# Side-chain replacements in a minibinder for a DUF4296 protein

The target was the DUF4296 domain-containing protein from a Flavobacteriales bacterium.

Target sequence: MTAHSVRPFRMLAAVLALVVWVSCGGTDEPPPDILPRDRFTEVLLQAQLIEARMNHELVIEQRTDSPIEAYYEAMFKEQDVTREQFERTFRWYSERPERLKAVYEDVLTELSRRKEEVIHQDAP

Starting binder sequence: MNLVVVLARFLANKIVGDFRDGFISKEQALEALKSIYELAIEALEEEGDLESAEILKREFERRLRDVREAP

Modelled complex:
């Protein structure tokens, strides 16, 4: 009794499925100037952290001046993304609502994960 | 403020801005706004943050109306 006897049945079915699956390649890639899903997710997460910081400063501290542009410029630099590239990326995903929804779900998942990491490191 | 609210507002502002600038259609903007707000409201309700969910429900209706009525 060896895996050799079982493999032929599974290999045949798997090969047929794989062939059908890869018939059409490269259909879902964004253009080079558009961030792929994982990069766009990270940039959106960082944008959310900036917005949360600004809301805290405006609401709790009642500030009338906002350095939000400086926060975004620093974040774009850190992520190696330009504001224009971010805006074009957002538009590209907005034209494709199912893709935008998937990115947003990823951001929500990452928020939950990062809350858990903060609990493990220390509570701010 | 709940980070889900913060992100929803940020995304909604960008969607409306792109619509007003003519980069996306009214239908695309409405569908994108629906996707963002429905997921955000659902997430807030699952966390038990019903106050934030109600705030977003009101904002959602307002933004939908603004987009529908725009030229």
């Amino acid at each position: 009794m060896t895996a050799h006897s079982v493999r032929p049945f599974r290999m045949l079915a798997a090969v047929l499925a794989l062939v059908v699956w890869v018939s059409c390649g490269g259909t879902d890639e964004p253009p080079p100037d558009i961030l792929p899903r994982d990069r766009f997710t990270e940039v959106l997460l960082q944008a959310q952290l900036i917005e949360a910081r600004m809301n805290h400063e405006l609401v709790i501290e009642q500030r009338t001046d906002s350095p939000i542009e400086a926060y975004y410029e620093a974040m774009f630099k850190e992520q190696d993304v330009t504001r224009e590239q971010f805006e074009r990326t957002f538009r590209w995903y907005s034209e494709r609502p199912e893709r935008l929804k998937a990115v947003y779900e990823d951001v929500l998942t990452e928020l939950s994960r990062r809350k858990e990491e903060v609990i493990h490191q220390d509570a701010p | 403020m709940n980070l889900v609210v913060v992100l929803a507002r940020f995304l909604a502002n960008k969607i409306v801005g792109d619509f007003r600038d003519g980069f996306i259609s009214k239908e695309q903007a409405l569908e994108a706004l629906k996707s963002i707000y429905e997921l955000a409201i659902e997430a807030l309700e699952e966390e038990g943050d019903l106050e934030s969910a109600e705030i977003l429900k009101r904002e959602f209706e307002r933004r939908l109306r603004d987009v529908r009525e725009a030229p």

All structures and changes in binding described here were computed, not measured.

## Histidine in place of Leu11 and Glu31

With histidine in place of both Leu11 and Glu31, the binder ended up weaker in predicted binding than its parent sequence, the starting design. Leu11, on the binder's first helix, had rested against the target's Leu44, Phe90 and Tyr104, and histidine lost Phe90. Position 31, on the second helix, kept its contact with target Pro97. A polar ring probably suited the hydrophobic patch less well than leucine, although the two replacements were not separated.

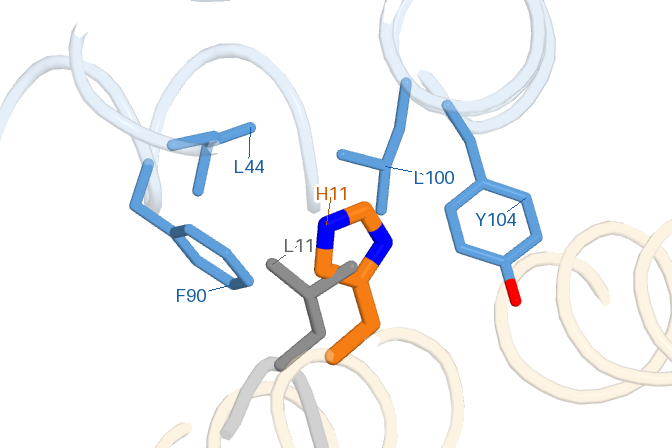
Histidine in place of binder Leu11, with the old side chain gray, the new one orange, and target Leu44, Phe90, Leu100 and Tyr104 blue. Only one of the repeated predictions is pictured each time, with dashes for its possible hydrogen bonds; the description keeps to bonds found in a majority of the models.

## Lysine in place of Leu11, alanine in place of Gln28

The mutant bearing lysine in place of Leu11 and alanine in place of Gln28 was predicted to engage the target far less tightly than the parent sequence. It could not be positioned reliably on the target. Burying a charge in leucine's hydrophobic site was a likely cause, but removing Gln28, which had touched target Glu95, may have contributed.

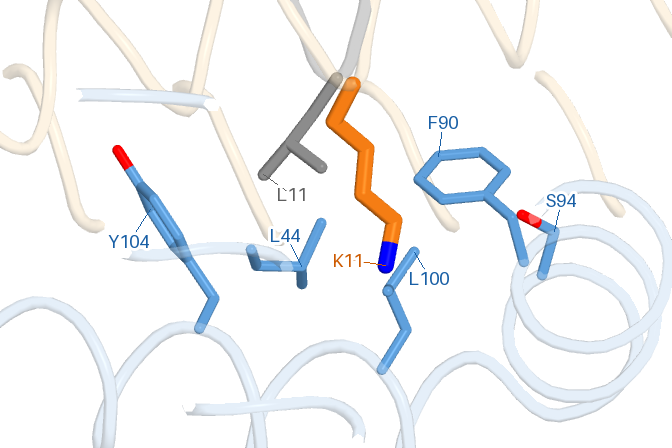
Lysine in place of Leu11, superimposed on the parent's pose beside target Leu44, Phe90, Ser94, Leu100 and Tyr104.

## Tryptophan in place of Ala40

According to the prediction, tryptophan in place of Ala40 made the binder much worse at holding the target. The alanine methyl group, on the second helix, had sat directly against target Tyr104, and the mutant gave no dependable model of the complex. There was presumably no room for an indole ring.

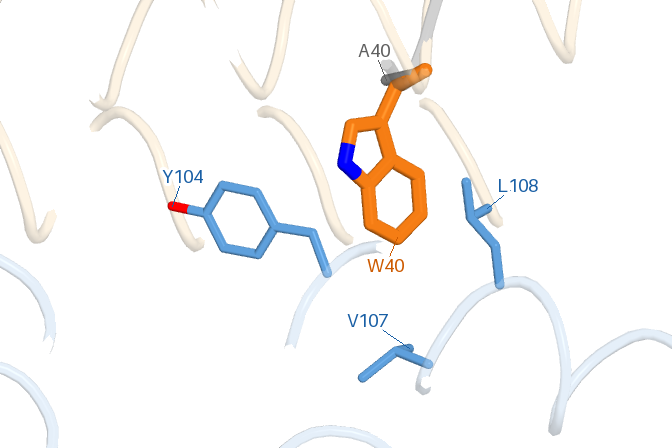
Tryptophan in place of Ala40, with target Tyr104, Val107 and Leu108.

## Arginine in place of Leu11

Arginine in place of Leu11 amounted to a large setback in predicted binding. No convincing bound arrangement emerged, and this time a single replacement was responsible. Target Leu44, Phe90 and Tyr104 offered no counter-charge, so arginine probably gained too little there to repay the cost of shedding water.

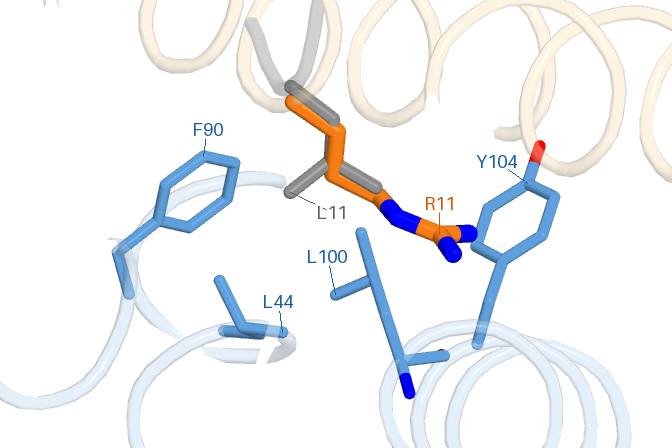
Arginine in place of Leu11, overlaid on the parent's pose with target Leu44, Phe90, Leu100 and Tyr104.

## Proline in place of Leu3, lysine in place of Gln28

Proline in place of Leu3 with lysine in place of Gln28 could be called a winner for predicted binding. Leu3 had contacted target Leu111 and made a backbone hydrogen bond to target Gln48, whereas proline only grazed Gln48. Lys28 kept the contact with target Glu95 and also reached Pro97, while binder Glu47 gained a salt bridge to target Lys115. Proline is often tolerated in a helix's first turn, and lysine complements a nearby glutamate, but neither could be credited alone. This mutant became the parent sequence.

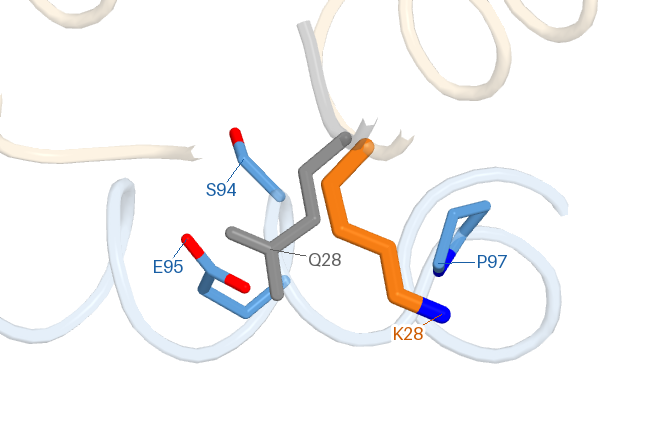
Lysine in place of Gln28, with target Ser94, Glu95 and Pro97.

## Alanine in place of Leu7, glutamate in place of Phe23

Given alanine in place of Leu7 and glutamate in place of Phe23, the binder came out weaker in the prediction. Leu7, on the first helix, had spanned target Gln48, Tyr104 and Val107, but alanine reached only Gln48. Glu23, in the binder's loop, formed a salt bridge with target Arg91 yet lay near the like charge of target Glu95. Binder Phe10, Ile24 and Ala40 also lost contacts. The lost packing plausibly outweighed the new ion pair.

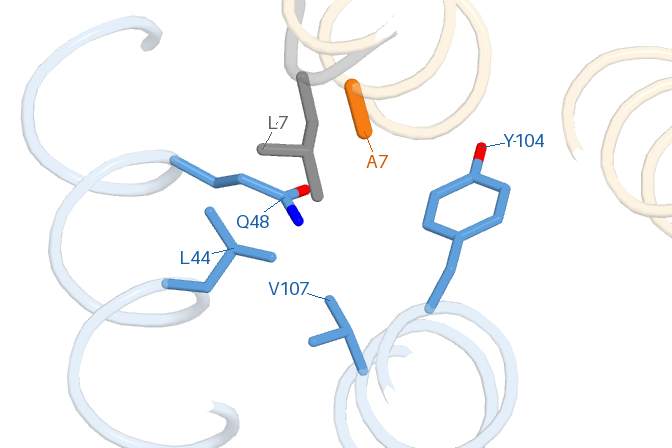
Alanine in place of Leu7, with target Leu44, Gln48, Tyr104 and Val107.

## Serine in place of Pro3, aspartate in place of Ala40

The binder carrying serine in place of Pro3 and aspartate in place of Ala40 was expected to bind about as tightly as the parent sequence, which was retained. Ser3 brushed target Lys115 instead of Gln48. Asp40 stayed against target Tyr104 and added a hydrogen bond to it, and binder Asp18 met target Arg91. Position 40 apparently tolerated a compact polar group.

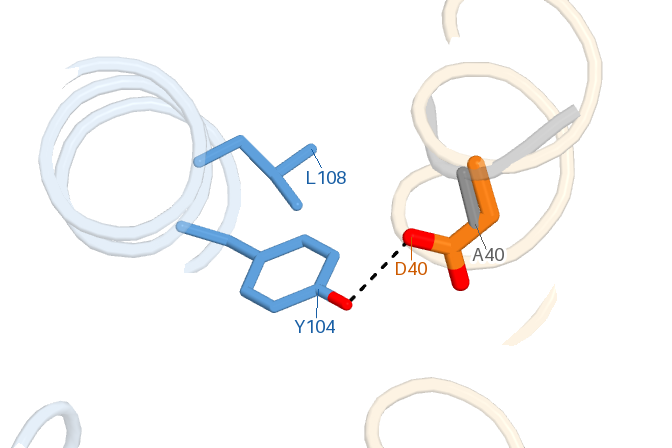
Aspartate in place of Ala40, with target Tyr104 and Leu108.

## Asparagine in place of Lys14, phenylalanine in place of Ile15

In the prediction, asparagine in place of Lys14 and phenylalanine in place of Ile15 left the binder far less able to hold the target. Both original residues, on the first helix, had leaned on target Phe90, and Lys14 had also touched target Phe86 and formed a salt bridge with Glu87. The mutant had no trustworthy bound model. Loss of the charge, crowding by the new ring, or both could have been responsible.

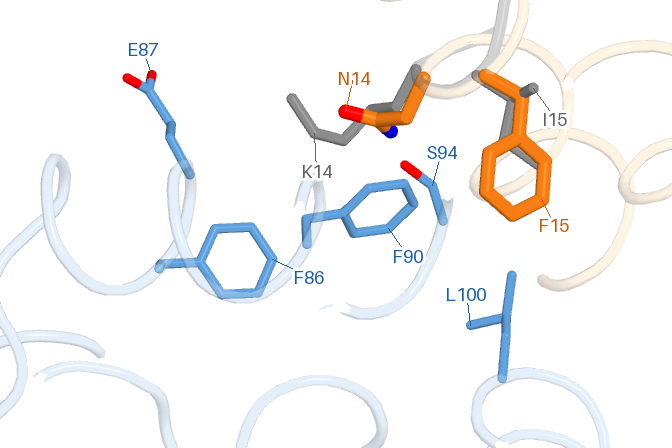
Asparagine in place of Lys14 and phenylalanine in place of Ile15, with target Phe86, Glu87, Phe90, Ser94 and Leu100.

## Lysine in place of Phe23

Lysine in place of Phe23 was, in sum, a neutral change in predicted binding, and the parent sequence stood. Like phenylalanine, lysine lay along target Arg91, although it brought two positive charges close. Binder Ile24 lost target Ser94, and binder Lys28 lost target Pro97. The loop did not seem to need an aromatic ring.

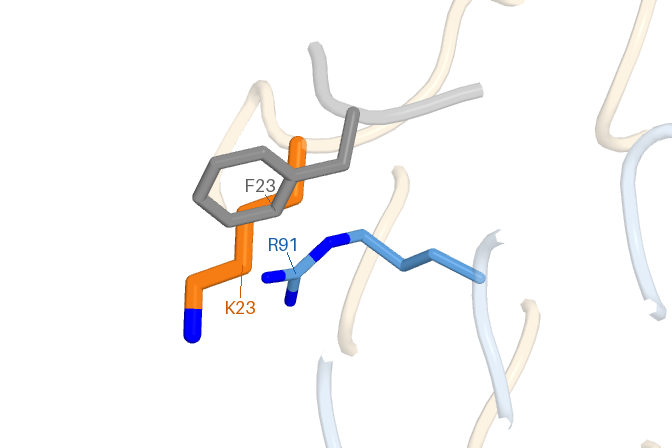
Lysine in place of Phe23, beside target Arg91.

## Leucine in place of Val6, arginine in place of Lys28

Leucine in place of Val6 with arginine in place of Lys28 counted as neutral for computed binding, and neither was kept. Val6, on the first helix, had pressed against target Glu51, whereas leucine only skimmed Ala52 and Asn55. Arg28 preserved the contacts with target Glu95 and Pro97 and added a hydrogen bond to the Glu95 backbone. The effects may have cancelled, or both may have been small.

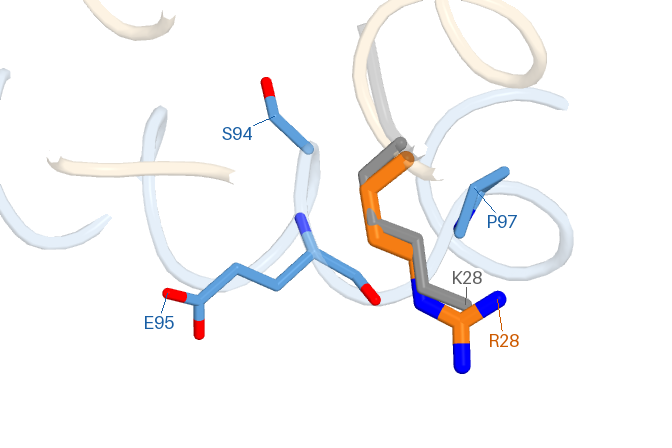
Arginine in place of Lys28, with target Ser94, Glu95 and Pro97.

## Leucine in place of Pro3, arginine in place of Phe23

With leucine in place of Pro3 and arginine in place of Phe23, the mutant ended up a weaker predicted binder. Leu3 regained target Leu111, but Arg23 sat near the like charge of target Arg91 without phenylalanine's packing, and binder Phe10 lost target Ala47. Either uncompensated repulsion or the removal of proline could have explained the decline.

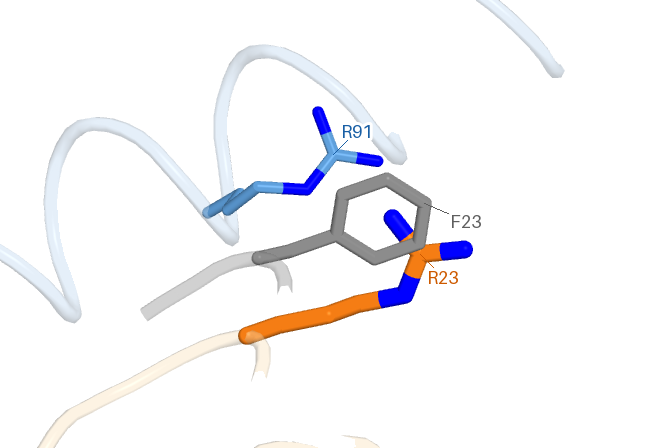
Arginine in place of Phe23, beside target Arg91.

## Glutamate in place of Ser35, isoleucine in place of Ala40

The mutant bearing glutamate in place of Ser35 and isoleucine in place of Ala40 was modelled as binding much less tightly than the parent sequence. Position 35, on the second helix, traded target Lys101 for Pro97. Ile40 reached target Leu108 as well as Tyr104, and binder Leu7 and Phe10 gained contacts. These contacts did not explain the loss.

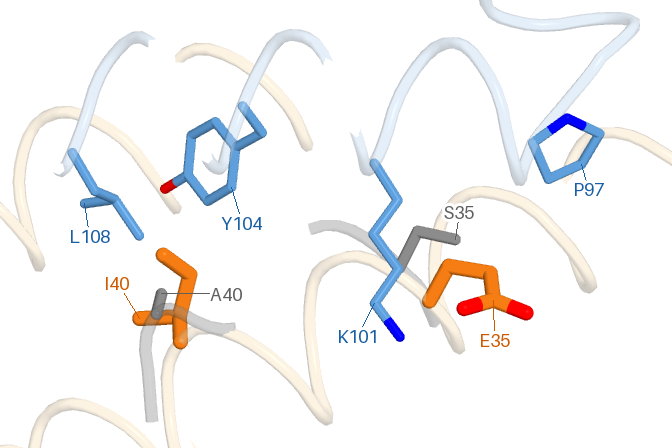
Glutamate in place of Ser35 and isoleucine in place of Ala40, with target Pro97, Lys101, Tyr104 and Leu108.

## Alanine in place of Pro3

According to the prediction, alanine in place of Pro3 made the binder neither better nor worse at holding the target, so proline stayed. Alanine lightly touched target Gln48, as proline had, and also Leu111. Such glancing contacts suggested a tolerant position at the rim of the interface.

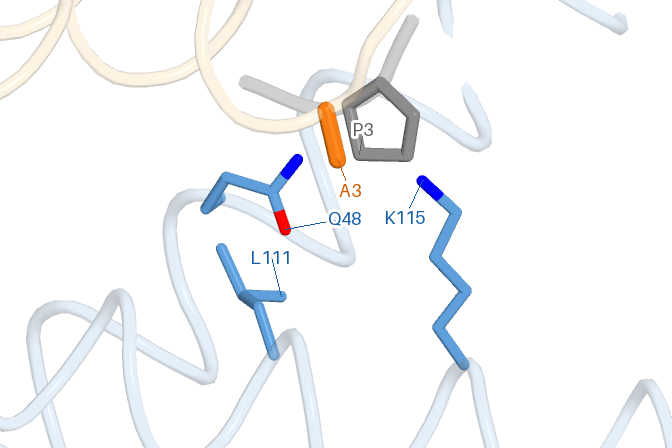
Alanine in place of Pro3, with target Gln48, Leu111 and Lys115.

## Isoleucine in place of Val4

Isoleucine in place of Val4 amounted to a neutral change in computed binding and was not carried forward. Both branched side chains met target Leu108 from the first helix, and the extra carbon found no new partner.

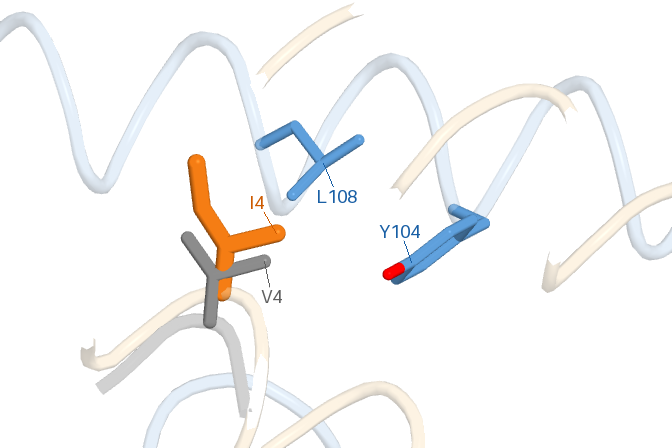
Isoleucine in place of Val4, with target Tyr104 and Leu108.

## Arginine in place of Phe10, aspartate in place of Leu39

Arginine in place of Phe10 with aspartate in place of Leu39 was a heavy loser in predicted binding. Phe10, on the first helix, had covered target Ala47 and Glu51, while Leu39, on the second, had lain across target Lys101, Tyr104 and Glu105. No reliable complex was obtained. Although each new charge had an opposite charge nearby, ion pairing probably could not substitute for the nonpolar packing.

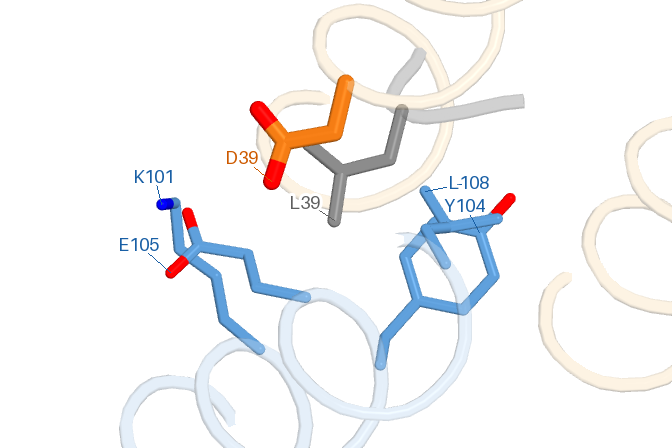
Aspartate in place of Leu39, with target Lys101, Tyr104, Glu105 and Leu108.

## Tyrosine in place of Ala32

Putting tyrosine in place of Ala32 produced a far weaker predicted binder. Alanine, on the second helix, had only just reached target Ser94, Pro97 and Leu100. Tyrosine settled against target Ser94 and Glu95, while binder Ile24 lost both and binder Lys28 lost Glu95. The ring seemed to displace its neighbors, and new contacts at binder Pro3 and Leu7 did not compensate.

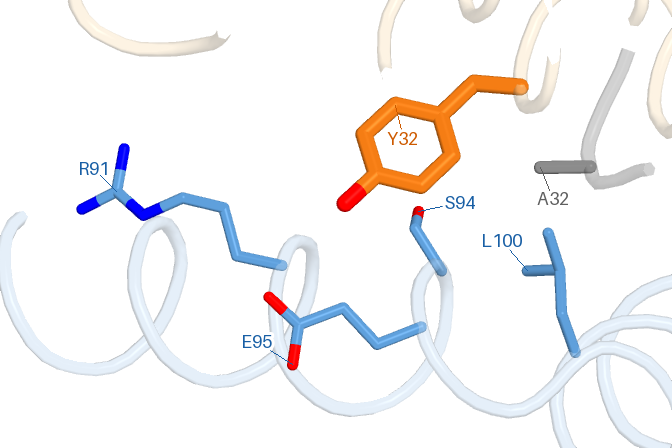
Tyrosine in place of Ala32, with target Arg91, Ser94, Glu95 and Leu100.

## Glutamate in place of Leu11, methionine in place of Ile24

The binder bearing glutamate in place of Leu11 and methionine in place of Ile24 was predicted to bind far less tightly than the parent sequence, and its placement was uncertain. Ile24 had joined the loop to target Ser94 and Glu95, so methionine may have played a part. The simpler inference was that the hydrophobic patch around binder position 11 disfavored charge of either sign.

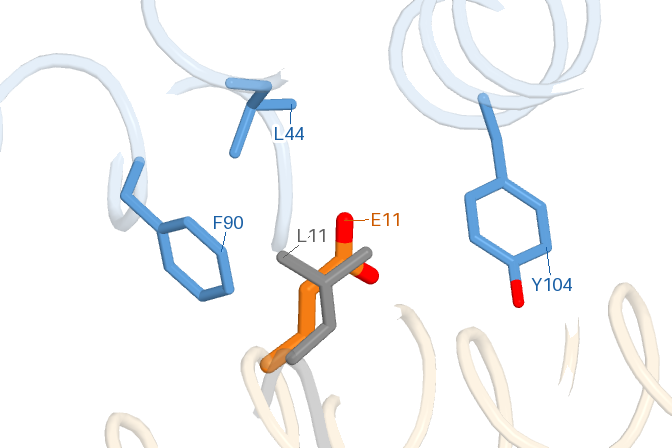
Glutamate in place of Leu11, with target Leu44, Phe90 and Tyr104.

## Valine in place of Ser35

By the prediction, valine in place of Ser35 made the binder much better at holding the target. Serine had contacted only target Lys101, whereas valine also engaged Pro97 and Leu100. Its two methyl groups probably filled a nonpolar hollow that a hydroxyl had served poorly. The gain came despite lost contacts at binder Ile24, Lys28 and Ala40, and this mutant became the parent sequence.

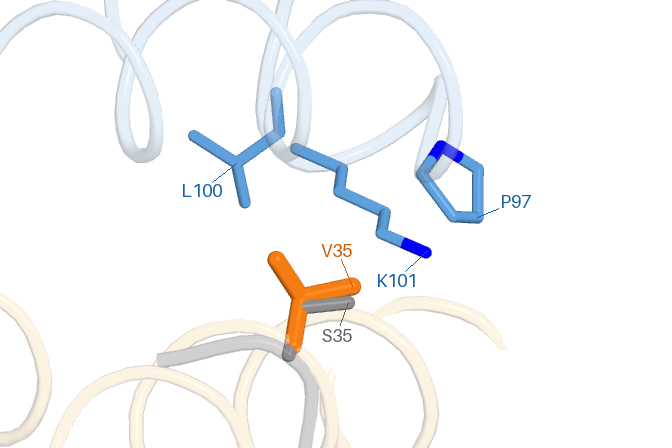
Valine in place of Ser35, with target Pro97, Leu100 and Lys101.

## Lysine in place of Phe23, serine in place of Ala40

Lysine in place of Phe23 with serine in place of Ala40 was, in sum, a predicted improvement, and both were kept. Ala40 had by now only grazed target Tyr104, whereas serine hydrogen-bonded to it. Lys23 lay against target Arg91 despite their like charges. Binder Ala43 gained target Leu108, and binder Leu7 lost target Val107. Lysine's earlier neutrality pointed toward serine as the cause, but that comparison involved a different parent sequence.

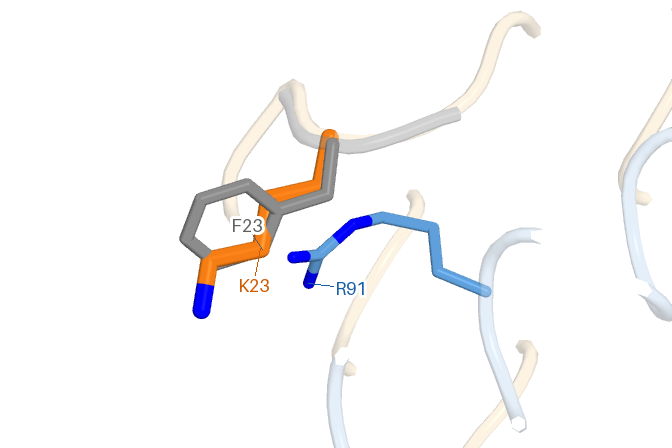
Lysine in place of Phe23, next to target Arg91.

## What the target favored

The best design carried Pro3, Lys23, Lys28, Val35 and Ser40. It had a confidently modelled interface and was predicted to bind far better than the starting design.

Final binder sequence: MNPVVVLARFLANKIVGDFRDGKISKEKALEALKVIYELSIEALEEEGDLESAEILKREFERRLRDVREAP

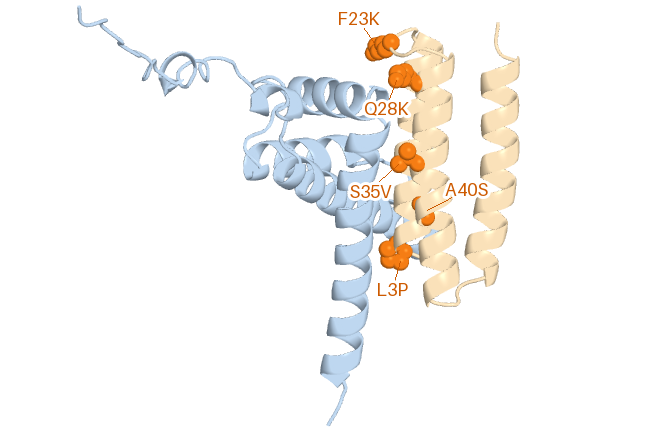
The final complex, with the target pale blue, the binder pale orange, and side chains that differ from the start as orange spheres.

The predictions favored a hydrophobic face across both binder helices. Leu7, Leu11, Ile36 and Leu39 gathered around target Tyr104, while Phe10 covered target Ala47 and Ile15 met target Phe90. Single replacements gave the clearest support to leucine at binder position 11 and valine at 35. Around this core, the favored design paired binder Lys14 with target Glu87, binder Lys28 with target Glu95, and binder Glu47 with target Lys115, although none of these pairings was tested alone.

Where the chains came close, the predictions preferred small binder residues: alanine at 32, and at 40 alanine or a serine able to hydrogen-bond to target Tyr104. Binder positions 3, 4 and 23 allowed some variety. The predictions argued against charge at binder position 11, bulky rings at 32 and 40, and, less certainly, giving up the nonpolar side chains at 7, 10 and 39.